The starting design is an antibody Fv modelled against a helix-turn-helix domain protein from Spirochaetota.

Target: MNRIVHEQSRLKILVHLSAAEAVSFPELKEALGMTAGNLSIQLKTLEENGYIESEKSFVDNKPRTNLRITEAGRDALVEYLEEMEALLASLKKGNGGRS

Starting design: VH: EVQLVQSGAEVKKPGASVKVSCKASGYTSTFYKIYWVRQAPGQGLEWIGEIIVVSGRTNFNEKFKSRATLTVDTSTSTAYLELSSLRSEDTAVYYCARGAYFSYWGQGTLVTVSS VL: DIQMTQSPSSLSASVGDRVTITCKASQNVYKHVAWFQQKPGKAPKGLIYSASKLRSGVPSRFSGSGSGTDFTLTISSLQPEDFATYYCQQYLSSPRTFGQGTKVEIK

Predicted structure:
């Protein structure tokens, strides 16, 4: 199981970014209810693993830096979710379900 | 345990098409991507492309983009690779694979293209 | 596209030898490298993922290391069953690319 993805805050970040095209730091902080310090640490960890990147865009002709999930980040998130689903299927198999 | 079972060997003439199947055995409801790879005799592994199961979206090695079609039939848990306009250099074992680091592989399907 | 350059292309070694195979990525792939073993007539078998993590059921004589662009697969004490071709693969992004392979022959 991927420990970078498994950590609660980083998992929430990846899930949120997977549903959005790009999100600014303040928007992400508000959406997830995190402190700025903790969010900054978790984003750095994700970036150092190639799971997110920052991108430059313009809103009303003003520059803006946004965060987005990379292909590697999306692949890692989905692999993690498939592993969790397999665990749940194993519990159902133990109760007479089919894995 | 999920296993990938592929269709049997095929012999084709140049110019024909081939369709290789890859069925998930012990199916779960959640595959993200199915990958396709081939290996010509005595050669290395060559990535052909991938399909995202939920949406049907594909990404191809540019070499195959004009001749390859990837599809998935979710009702039968079966992925398909179709390769058209076959040439002798398309003779290879064709594999399907699953997982970000190719955790599961099909057994391979030999496609022989000869006149 | 990220190219994976593997060396050597072949080697001969005796049972018990330490074998080292290297793989170089054309750009940073972080730790997103897998290693596979392939025996004639068989599908590839995964050995290592995330550069250094041993897959379940793989003997501990196999190990991997590296990050960024330089990666190594090591077999600490070669066994007769380790005669095979070995491939590295990057899985940072599509297209997924493989090294050209290293054929390990037992003397």
């Amino acid at each position: 199981m991927n420990r970078i993805v498994h950590e609660q805050s980083r998992l929430k970040i990846l899930v949120h970014l997977s549903a959005a095209e790009a999100v600014s730091f303040p928007e992400l902080k508000e959406a997830l209810g995190m402190t700025a310090g903790n969010l900054s640490i978790q984003l750095k960890t994700l970036e150092e693993n190639g799971y997110i990147e920052s991108e430059k865009s313009f809103v009303d002709n003003k520059p803006r830096t946004n965060l987005r999930i990379t292909e590697a980040g999306r692949d890692a998130l989905v692999e993690y979710l498939e592993e969790m689903e397999a665990l749940l299927a194993s519990l159902k198999k133990g109760n007479g379900g089919r894995s | 345990e999920v296993q990938l079972v592929q269709s049997g060997a095929e012999v084709k003439k140049p110019g024909a098409s081939v369709k290789v199947s890859c069925k998930a055995s012990g199916y779960t409801s959640t595959f993200y991507k199915i990958y396709w790879v081939r290996q010509a005799p005595g050669q290395g592994l060559e990535w052909i492309g991938e399909i995202i199961v939920v949406s049907g979206r594909t990404n191809f090695n540019e070499k195959f983009k004009s001749r390859a079609t990837l599809t998935v039939d979710t009702s039968t848990s079966t992925a398909y690779l179709e390769l058209s306009s076959l040439r002798s250099e398309d003779t290879a074992v064709y594999y399907c694979a699953r997982g970000a680091y190719f955790s599961y592989w099909g057994q391979g399907t030999l496609v022989t293209v000869s006149s | 596209d990220i190219q994976m350059t593997q060396s050597p292309s072949s080697l001969s070694a005796s049972v018990g030898d330490r074998v080292t195979i290297t793989c170089k990525a054309s750009q940073n792939v972080y730790k997103h490298v897998a290693w596979f073993q392939q025996k004639p007539g068989k599908a590839p078998k995964g050995l290592i993922y995330s550069a250094s993590k041993l897959r379940s059921g793989v003997p501990s004589r196999f190990s991997g290391s590296g990050s960024g662009t330089d990666f190594t697969l090591t077999i600490s004490s070669l066994q007769p069953e380790d005669f095979a071709t070995y491939y590295c693969q990057q899985y940072l992004s599509s297209p997924r690319t493989f090294g050209q392979g290293t054929k390990v022959e037992i003397k």

Binder residues carry the prefix HC (heavy chain) or LC (light chain) and are numbered sequentially along each chain. Residues without a prefix belong to the target.

The Fv sits mainly on an acidic helix. HC Lys33 forms salt bridges with Glu71 and Asp75, LC Arg96 with Asp75, and HC Arg98 with Glu82, while HC Tyr32 rests against Asp75 and Val78. To one side, LC Tyr30 and LC His32 cover the stretch from Glu48 to Tyr51.

All structures, and all verdicts on whether binding improves, declines or holds, come from computation rather than measurement. Each variant is built on, and compared with, the best design so far, called the reference.

## Variant 1: LC 96

This variant has glutamine in place of LC Arg96, the CDR-L3 residue paired with Asp75. The change is expected to hurt binding severely, and no reliable complex emerges. Glutamine is shorter and neutral, so the loss of the salt bridge is a likely cause.

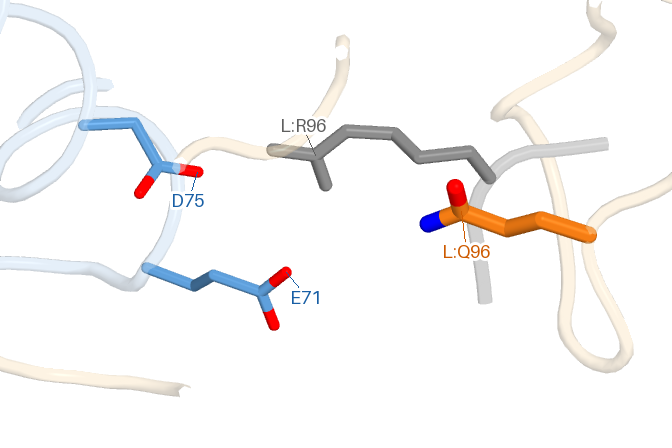
Glutamine in place of LC Arg96 beside Glu71 and Asp75, with the old side chain gray, the new one orange and target residues blue. These views use one predicted model apiece and draw its polar contacts as dashes; the text goes by what most predictions agree on, which may be fewer bonds.

## Variant 2: HC 33 and LC 32

Glutamate in place of HC Lys33 accompanies asparagine in place of LC His32. The CDR-H1 lysine pairs with Glu71 and Asp75; the CDR-L1 histidine hydrogen-bonds to the Asn49 backbone and touches Tyr51.

Together they are expected to help, and this variant becomes the reference. The Fv shifts, with HC Glu33 bridging to Arg74 despite nearby Glu71, and LC Asn32 meeting Ala72. HC Tyr35 gains a hydrogen bond to Asp75 and HC Tyr32 reaches Leu81, while HC Arg98 releases Glu82. Engaging a basic residue amid the acids may favor the new pose, but this comparison cannot separate the two changes.

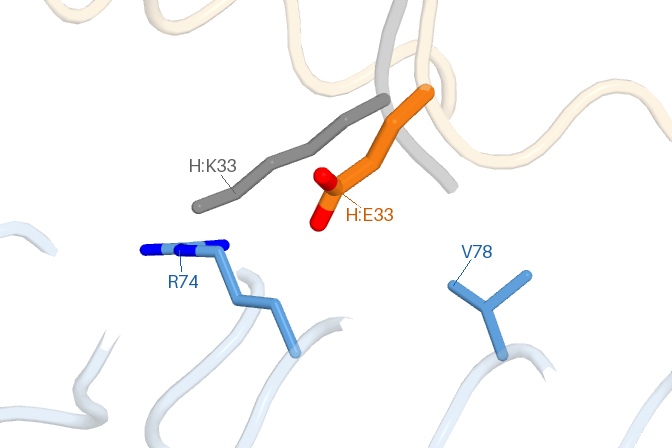
Glutamate in place of HC Lys33 near Arg74 and Val78, with the old binder superposed on the new pose.

## Variant 3: HC 101

Aspartate in place of HC Tyr101 removes a CDR-H3 ring that lies against Asp75 and Glu79 and hydrogen-bonds to the latter. This is expected to hurt badly. The aspartate finds no stable partner, and LC Tyr49 loses its hydrogen bond to Glu79. A short, negative side chain probably suits these carboxylates poorly.

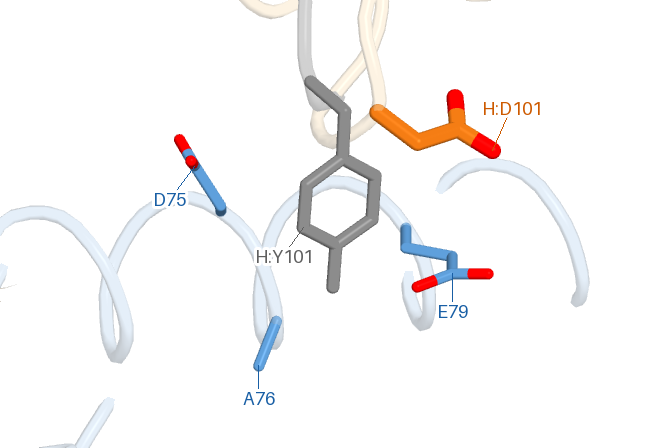
Aspartate in place of HC Tyr101, shown with Asp75, Ala76 and Glu79.

## Variant 4: LC 93

LC Ser93, in CDR-L3, only grazes Glu71. Asparagine in its place is expected to help and is carried forward in a new reference. It hydrogen-bonds to Glu53 on a target strand, and LC Asn32 picks up a bond to the Asn49 backbone. The longer amide apparently reaches a partner that serine cannot.

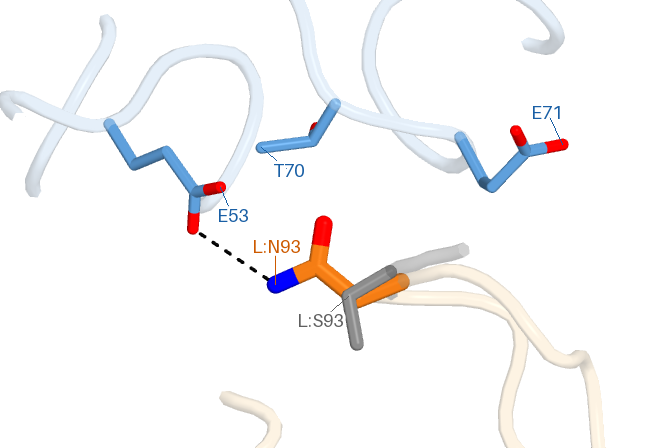
Asparagine in place of LC Ser93, shown with Glu53, Thr70 and Glu71.

## Variant 5: LC 92

Next comes tryptophan in place of LC Leu92, which touches Gly50 and makes backbone-to-backbone hydrogen bonds with Glu71 and Ala72. The change is expected to hurt, so the reference stands. The indole contacts Gly50, Glu53 and Thr70, but the backbone bonds vanish and LC Tyr30 leaves Glu48, Asn49 and Gly50. Its bulk may prevent the loop from seating closely.

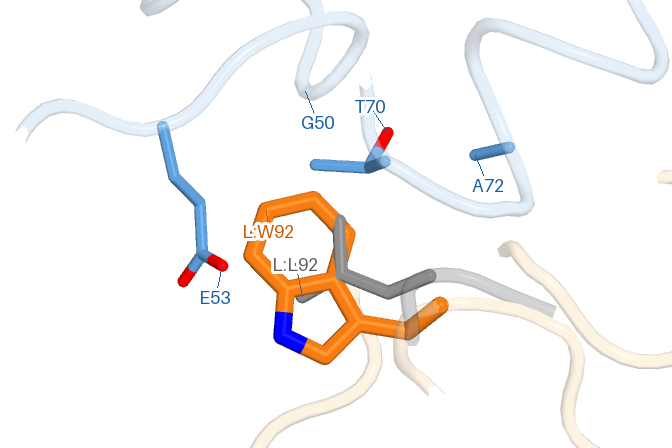
Tryptophan in place of LC Leu92, shown with Gly50, Glu53, Thr70 and Ala72.

## Variant 6: LC 96

In the reference, LC Arg96 bridges to both Glu71 and Asp75. Lysine in its place preserves the charge, yet is expected to hurt greatly and is not kept. It still touches Glu71 but pairs only with Asp75. Taken with the glutamine result, this suggests that the site needs arginine's broad guanidinium group, which can span neighboring carboxylates.

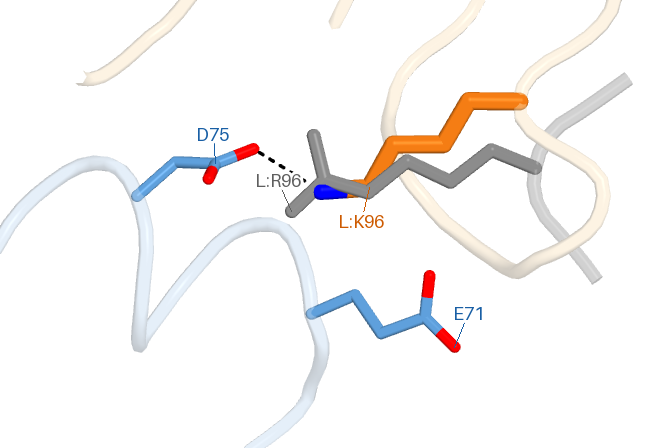
Lysine in place of LC Arg96, shown with Glu71 and Asp75.

## Variant 7: HC 32

This variant carries asparagine in place of HC Tyr32, which lies along Val78, Leu81, Glu82 and Glu85 and hydrogen-bonds to Glu85. It is expected to hurt sharply, and its placement on the target is uncertain. A small amide presumably cannot cover the nonpolar patch and also reach the acid beyond.

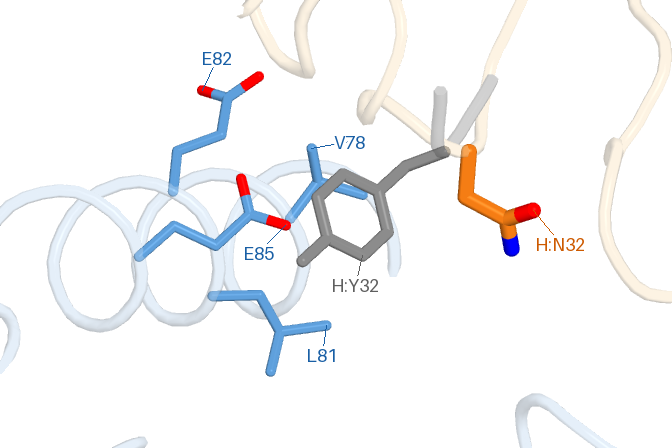
Asparagine in place of HC Tyr32 near Val78, Leu81, Glu82 and Glu85, with the variant superposed on the earlier pose.

## Variant 8: HC 35 and HC 57

Aspartate in place of HC Tyr35 is combined with glycine in place of HC Arg57. The tyrosine hydrogen-bonds to Asp75; the CDR-H2 arginine bonds to the Ala20 backbone and lies near the like-charged Arg74.

The pair is expected to hurt heavily, with no dependable pose. Aspartate could repel Asp75 and glycine offers no side chain for Ala20, so either might be responsible.

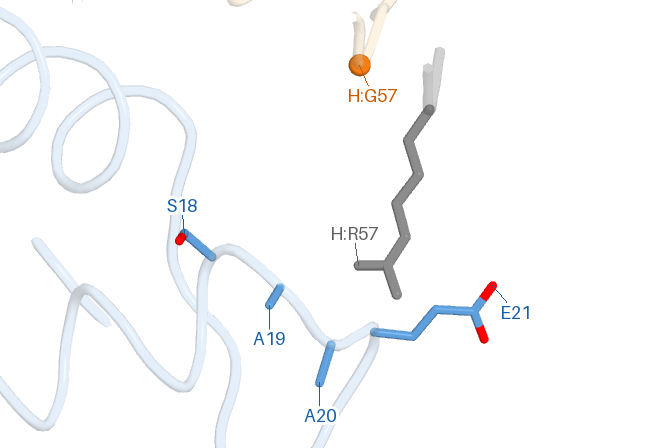
Glycine in place of HC Arg57, shown with Ser18, Ala19, Ala20 and Glu21.

## Variant 9: HC 33 and HC 50

Here the changes are tryptophan in place of HC Glu33 and asparagine in place of HC Glu50. Both glutamates sit near Glu71, and HC Glu33 also rests on Arg74 close to Asp75.

Despite removing like charges, the combination is expected to hurt substantially. HC Trp33 contacts Arg74 and Val78, while HC Asn50 scarcely meets Glu71. HC Tyr32 loses Val78, Leu81 and its bond to Glu85. The indole may crowd its neighbor, although neither change is tested alone.

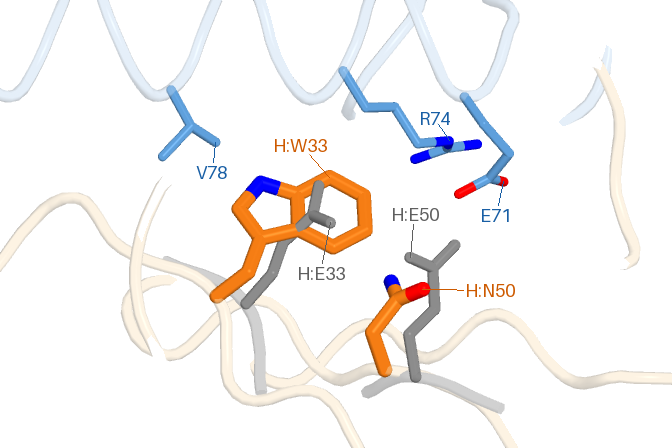
Tryptophan in place of HC Glu33 and asparagine in place of HC Glu50, shown with Glu71, Arg74 and Val78.

## Variant 10: LC 49 and LC 93

Leucine in place of LC Tyr49, a framework residue hydrogen-bonded to Glu79, comes with serine in place of LC Asn93, which bonds to Glu53.

These changes are expected to hurt by a wide margin. Leucine makes no lasting contact, serine merely brushes Glu71, and HC Tyr101 also loses its bond to Glu79. Undoing the earlier gain at LC 93 probably contributes, leaving the leucine's share uncertain.

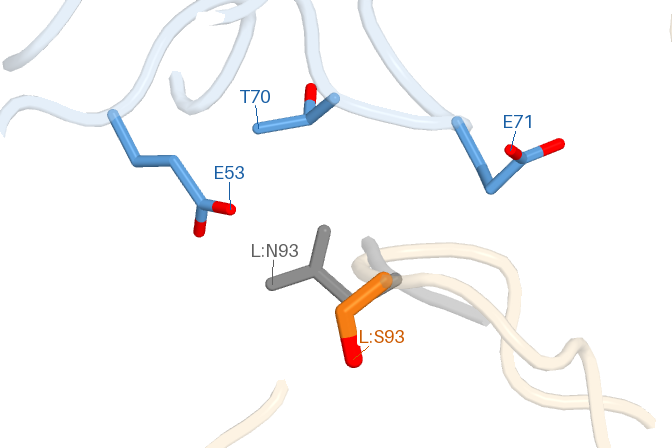
Serine in place of LC Asn93, shown with Glu53, Thr70 and Glu71.

## Variant 11: LC 92

Methionine in place of LC Leu92 alters the residue that touches Gly50 and pairs its backbone with Glu71 and Ala72. Binding is expected to stay about the same, and the reference keeps leucine. Methionine contacts Gly50 and Glu53 and retains the backbone bond to Glu71, though not to Ala72. A flexible chain seems easier to accommodate here than an indole.

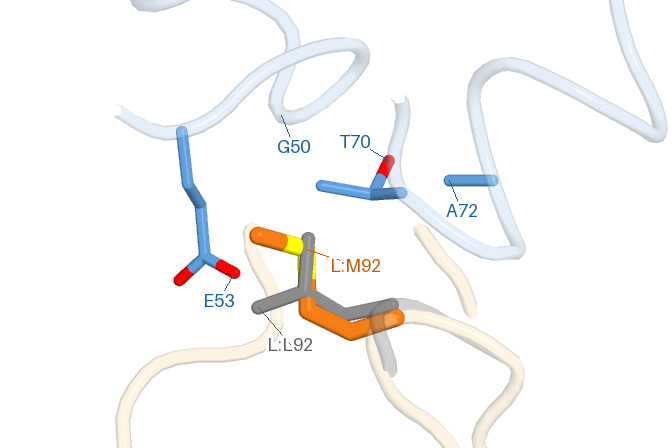
Methionine in place of LC Leu92, shown with Gly50, Glu53, Thr70 and Ala72.

## Variant 12: HC 101 and LC 32

This variant pairs phenylalanine in place of HC Tyr101 with aspartate in place of LC Asn32. The old residues hydrogen-bond to Glu79 and the Asn49 backbone, respectively, and also touch Asp75 and Ala72.

Though both preserve shape, together they are expected to hurt severely, and no credible pose results. Each removes a hydrogen-bond donor, and aspartate adds negative charge near an acidic surface. Any of these effects could matter.

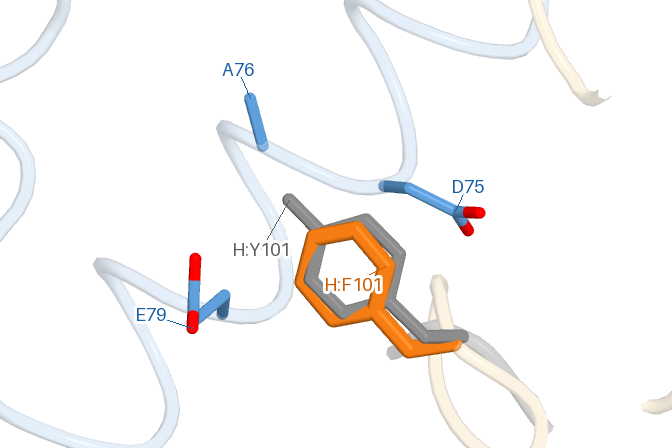
Phenylalanine in place of HC Tyr101 near Asp75, Ala76 and Glu79, with the variant superposed on the earlier pose.

## Variant 13: LC 32

Histidine in place of LC Asn32 restores the starting residue where asparagine bonds to the Asn49 backbone and touches Ala72. The change is expected to help and enters the reference.

Histidine keeps those contacts and adds Tyr51, while HC Glu33 regains a salt bridge to Arg74 that comes and goes between models. The ring probably fills this site better. The result also suggests that HC Glu33 drove the gain in variant 2, although the background now differs.

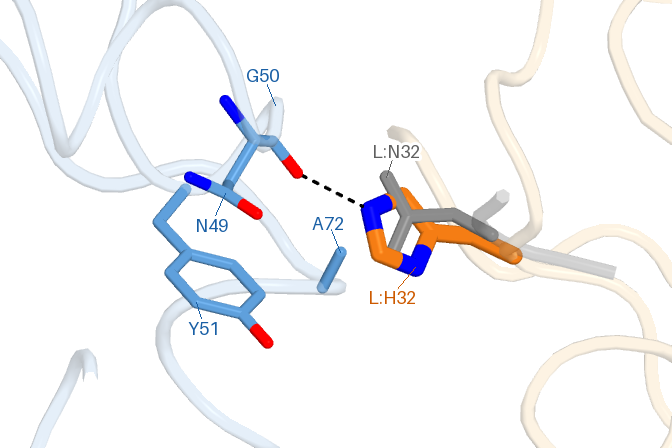
Histidine in place of LC Asn32, shown with Asn49, Gly50, Tyr51 and Ala72.

## Variant 14: HC 35

Asparagine in place of HC Tyr35 shortens the side chain that hydrogen-bonds to Asp75. This is expected to hurt greatly. The pose moves and the asparagine has no consistent target contact. Since even a neutral replacement fares poorly, tyrosine's reach appears important.

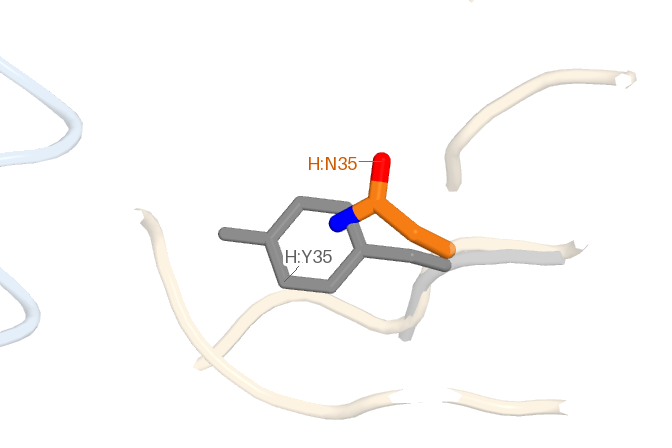
Asparagine in place of HC Tyr35, with the old binder superposed on the new pose and no target residue near enough to draw.

## Variant 15: HC 57 and HC 100

Tyrosine in place of HC Arg57 is joined by serine in place of HC Ala100. The arginine bonds to the Ala20 backbone and touches Glu21 near Arg74; the CDR-H3 alanine sits against Val78 and Glu79.

The pair is expected to hurt and is set aside. HC Tyr57 rests on Arg74, while HC Ser100 bonds to Glu82 but leaves Val78. HC Glu33 loses its salt bridge to Arg74. These losses may outweigh the new contacts, but neither change can be singled out.

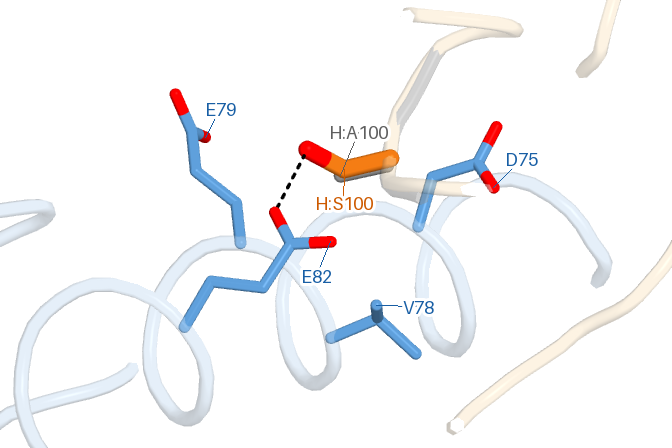
Serine in place of HC Ala100, shown with Asp75, Val78, Glu79 and Glu82.

## Final design

The best design overall is variant 13: VH: EVQLVQSGAEVKKPGASVKVSCKASGYTSTFYEIYWVRQAPGQGLEWIGEIIVVSGRTNFNEKFKSRATLTVDTSTSTAYLELSSLRSEDTAVYYCARGAYFSYWGQGTLVTVSS VL: DIQMTQSPSSLSASVGDRVTITCKASQNVYKHVAWFQQKPGKAPKGLIYSASKLRSGVPSRFSGSGSGTDFTLTISSLQPEDFATYYCQQYLNSPRTFGQGTKVEIK

It differs from the start only by glutamate in place of HC Lys33 and asparagine in place of LC Ser93. Its interface is modelled with confidence, and its predicted binding is much better than the starting design's.

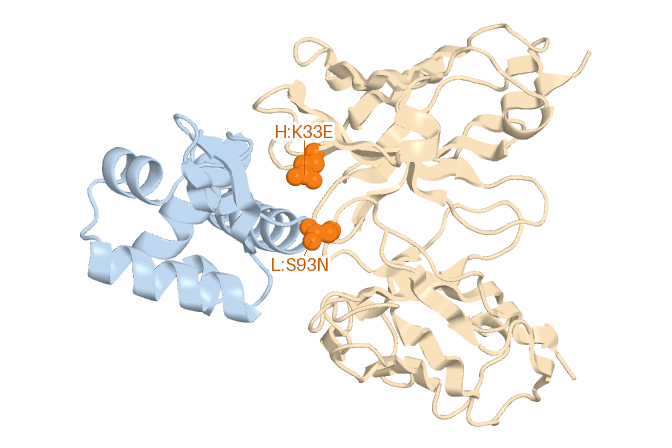
The final complex, with the target pale blue, the binder pale orange and side chains differing from the start as orange spheres.

The predictions favor long side chains that donate hydrogen bonds to the acidic helix. Arginine at LC 96 spans Glu71 and Asp75, and tyrosines at HC 35, HC 101 and HC 32 reach Asp75, Glu79 and Glu85, with the last also covering Val78 and Leu81. LC Tyr49 supports the Glu79 contact, though it is not tested alone. Arg74 offers a local exception to the negative surface, and glutamate at HC 33 appears to suit it.

At the edge of the site, the models prefer asparagine at LC 93 for Glu53 and Arg68, histidine at LC 32 for Asn49 and Tyr51, and leucine or methionine at LC 92, where the backbone meets Glu71. They disfavor shortening the tyrosines at HC 32, HC 35 and HC 101, adding a carboxylate beside Asp75 and Glu79 at HC 101, placing a bulky ring at LC 92, and replacing LC Arg96, even with lysine.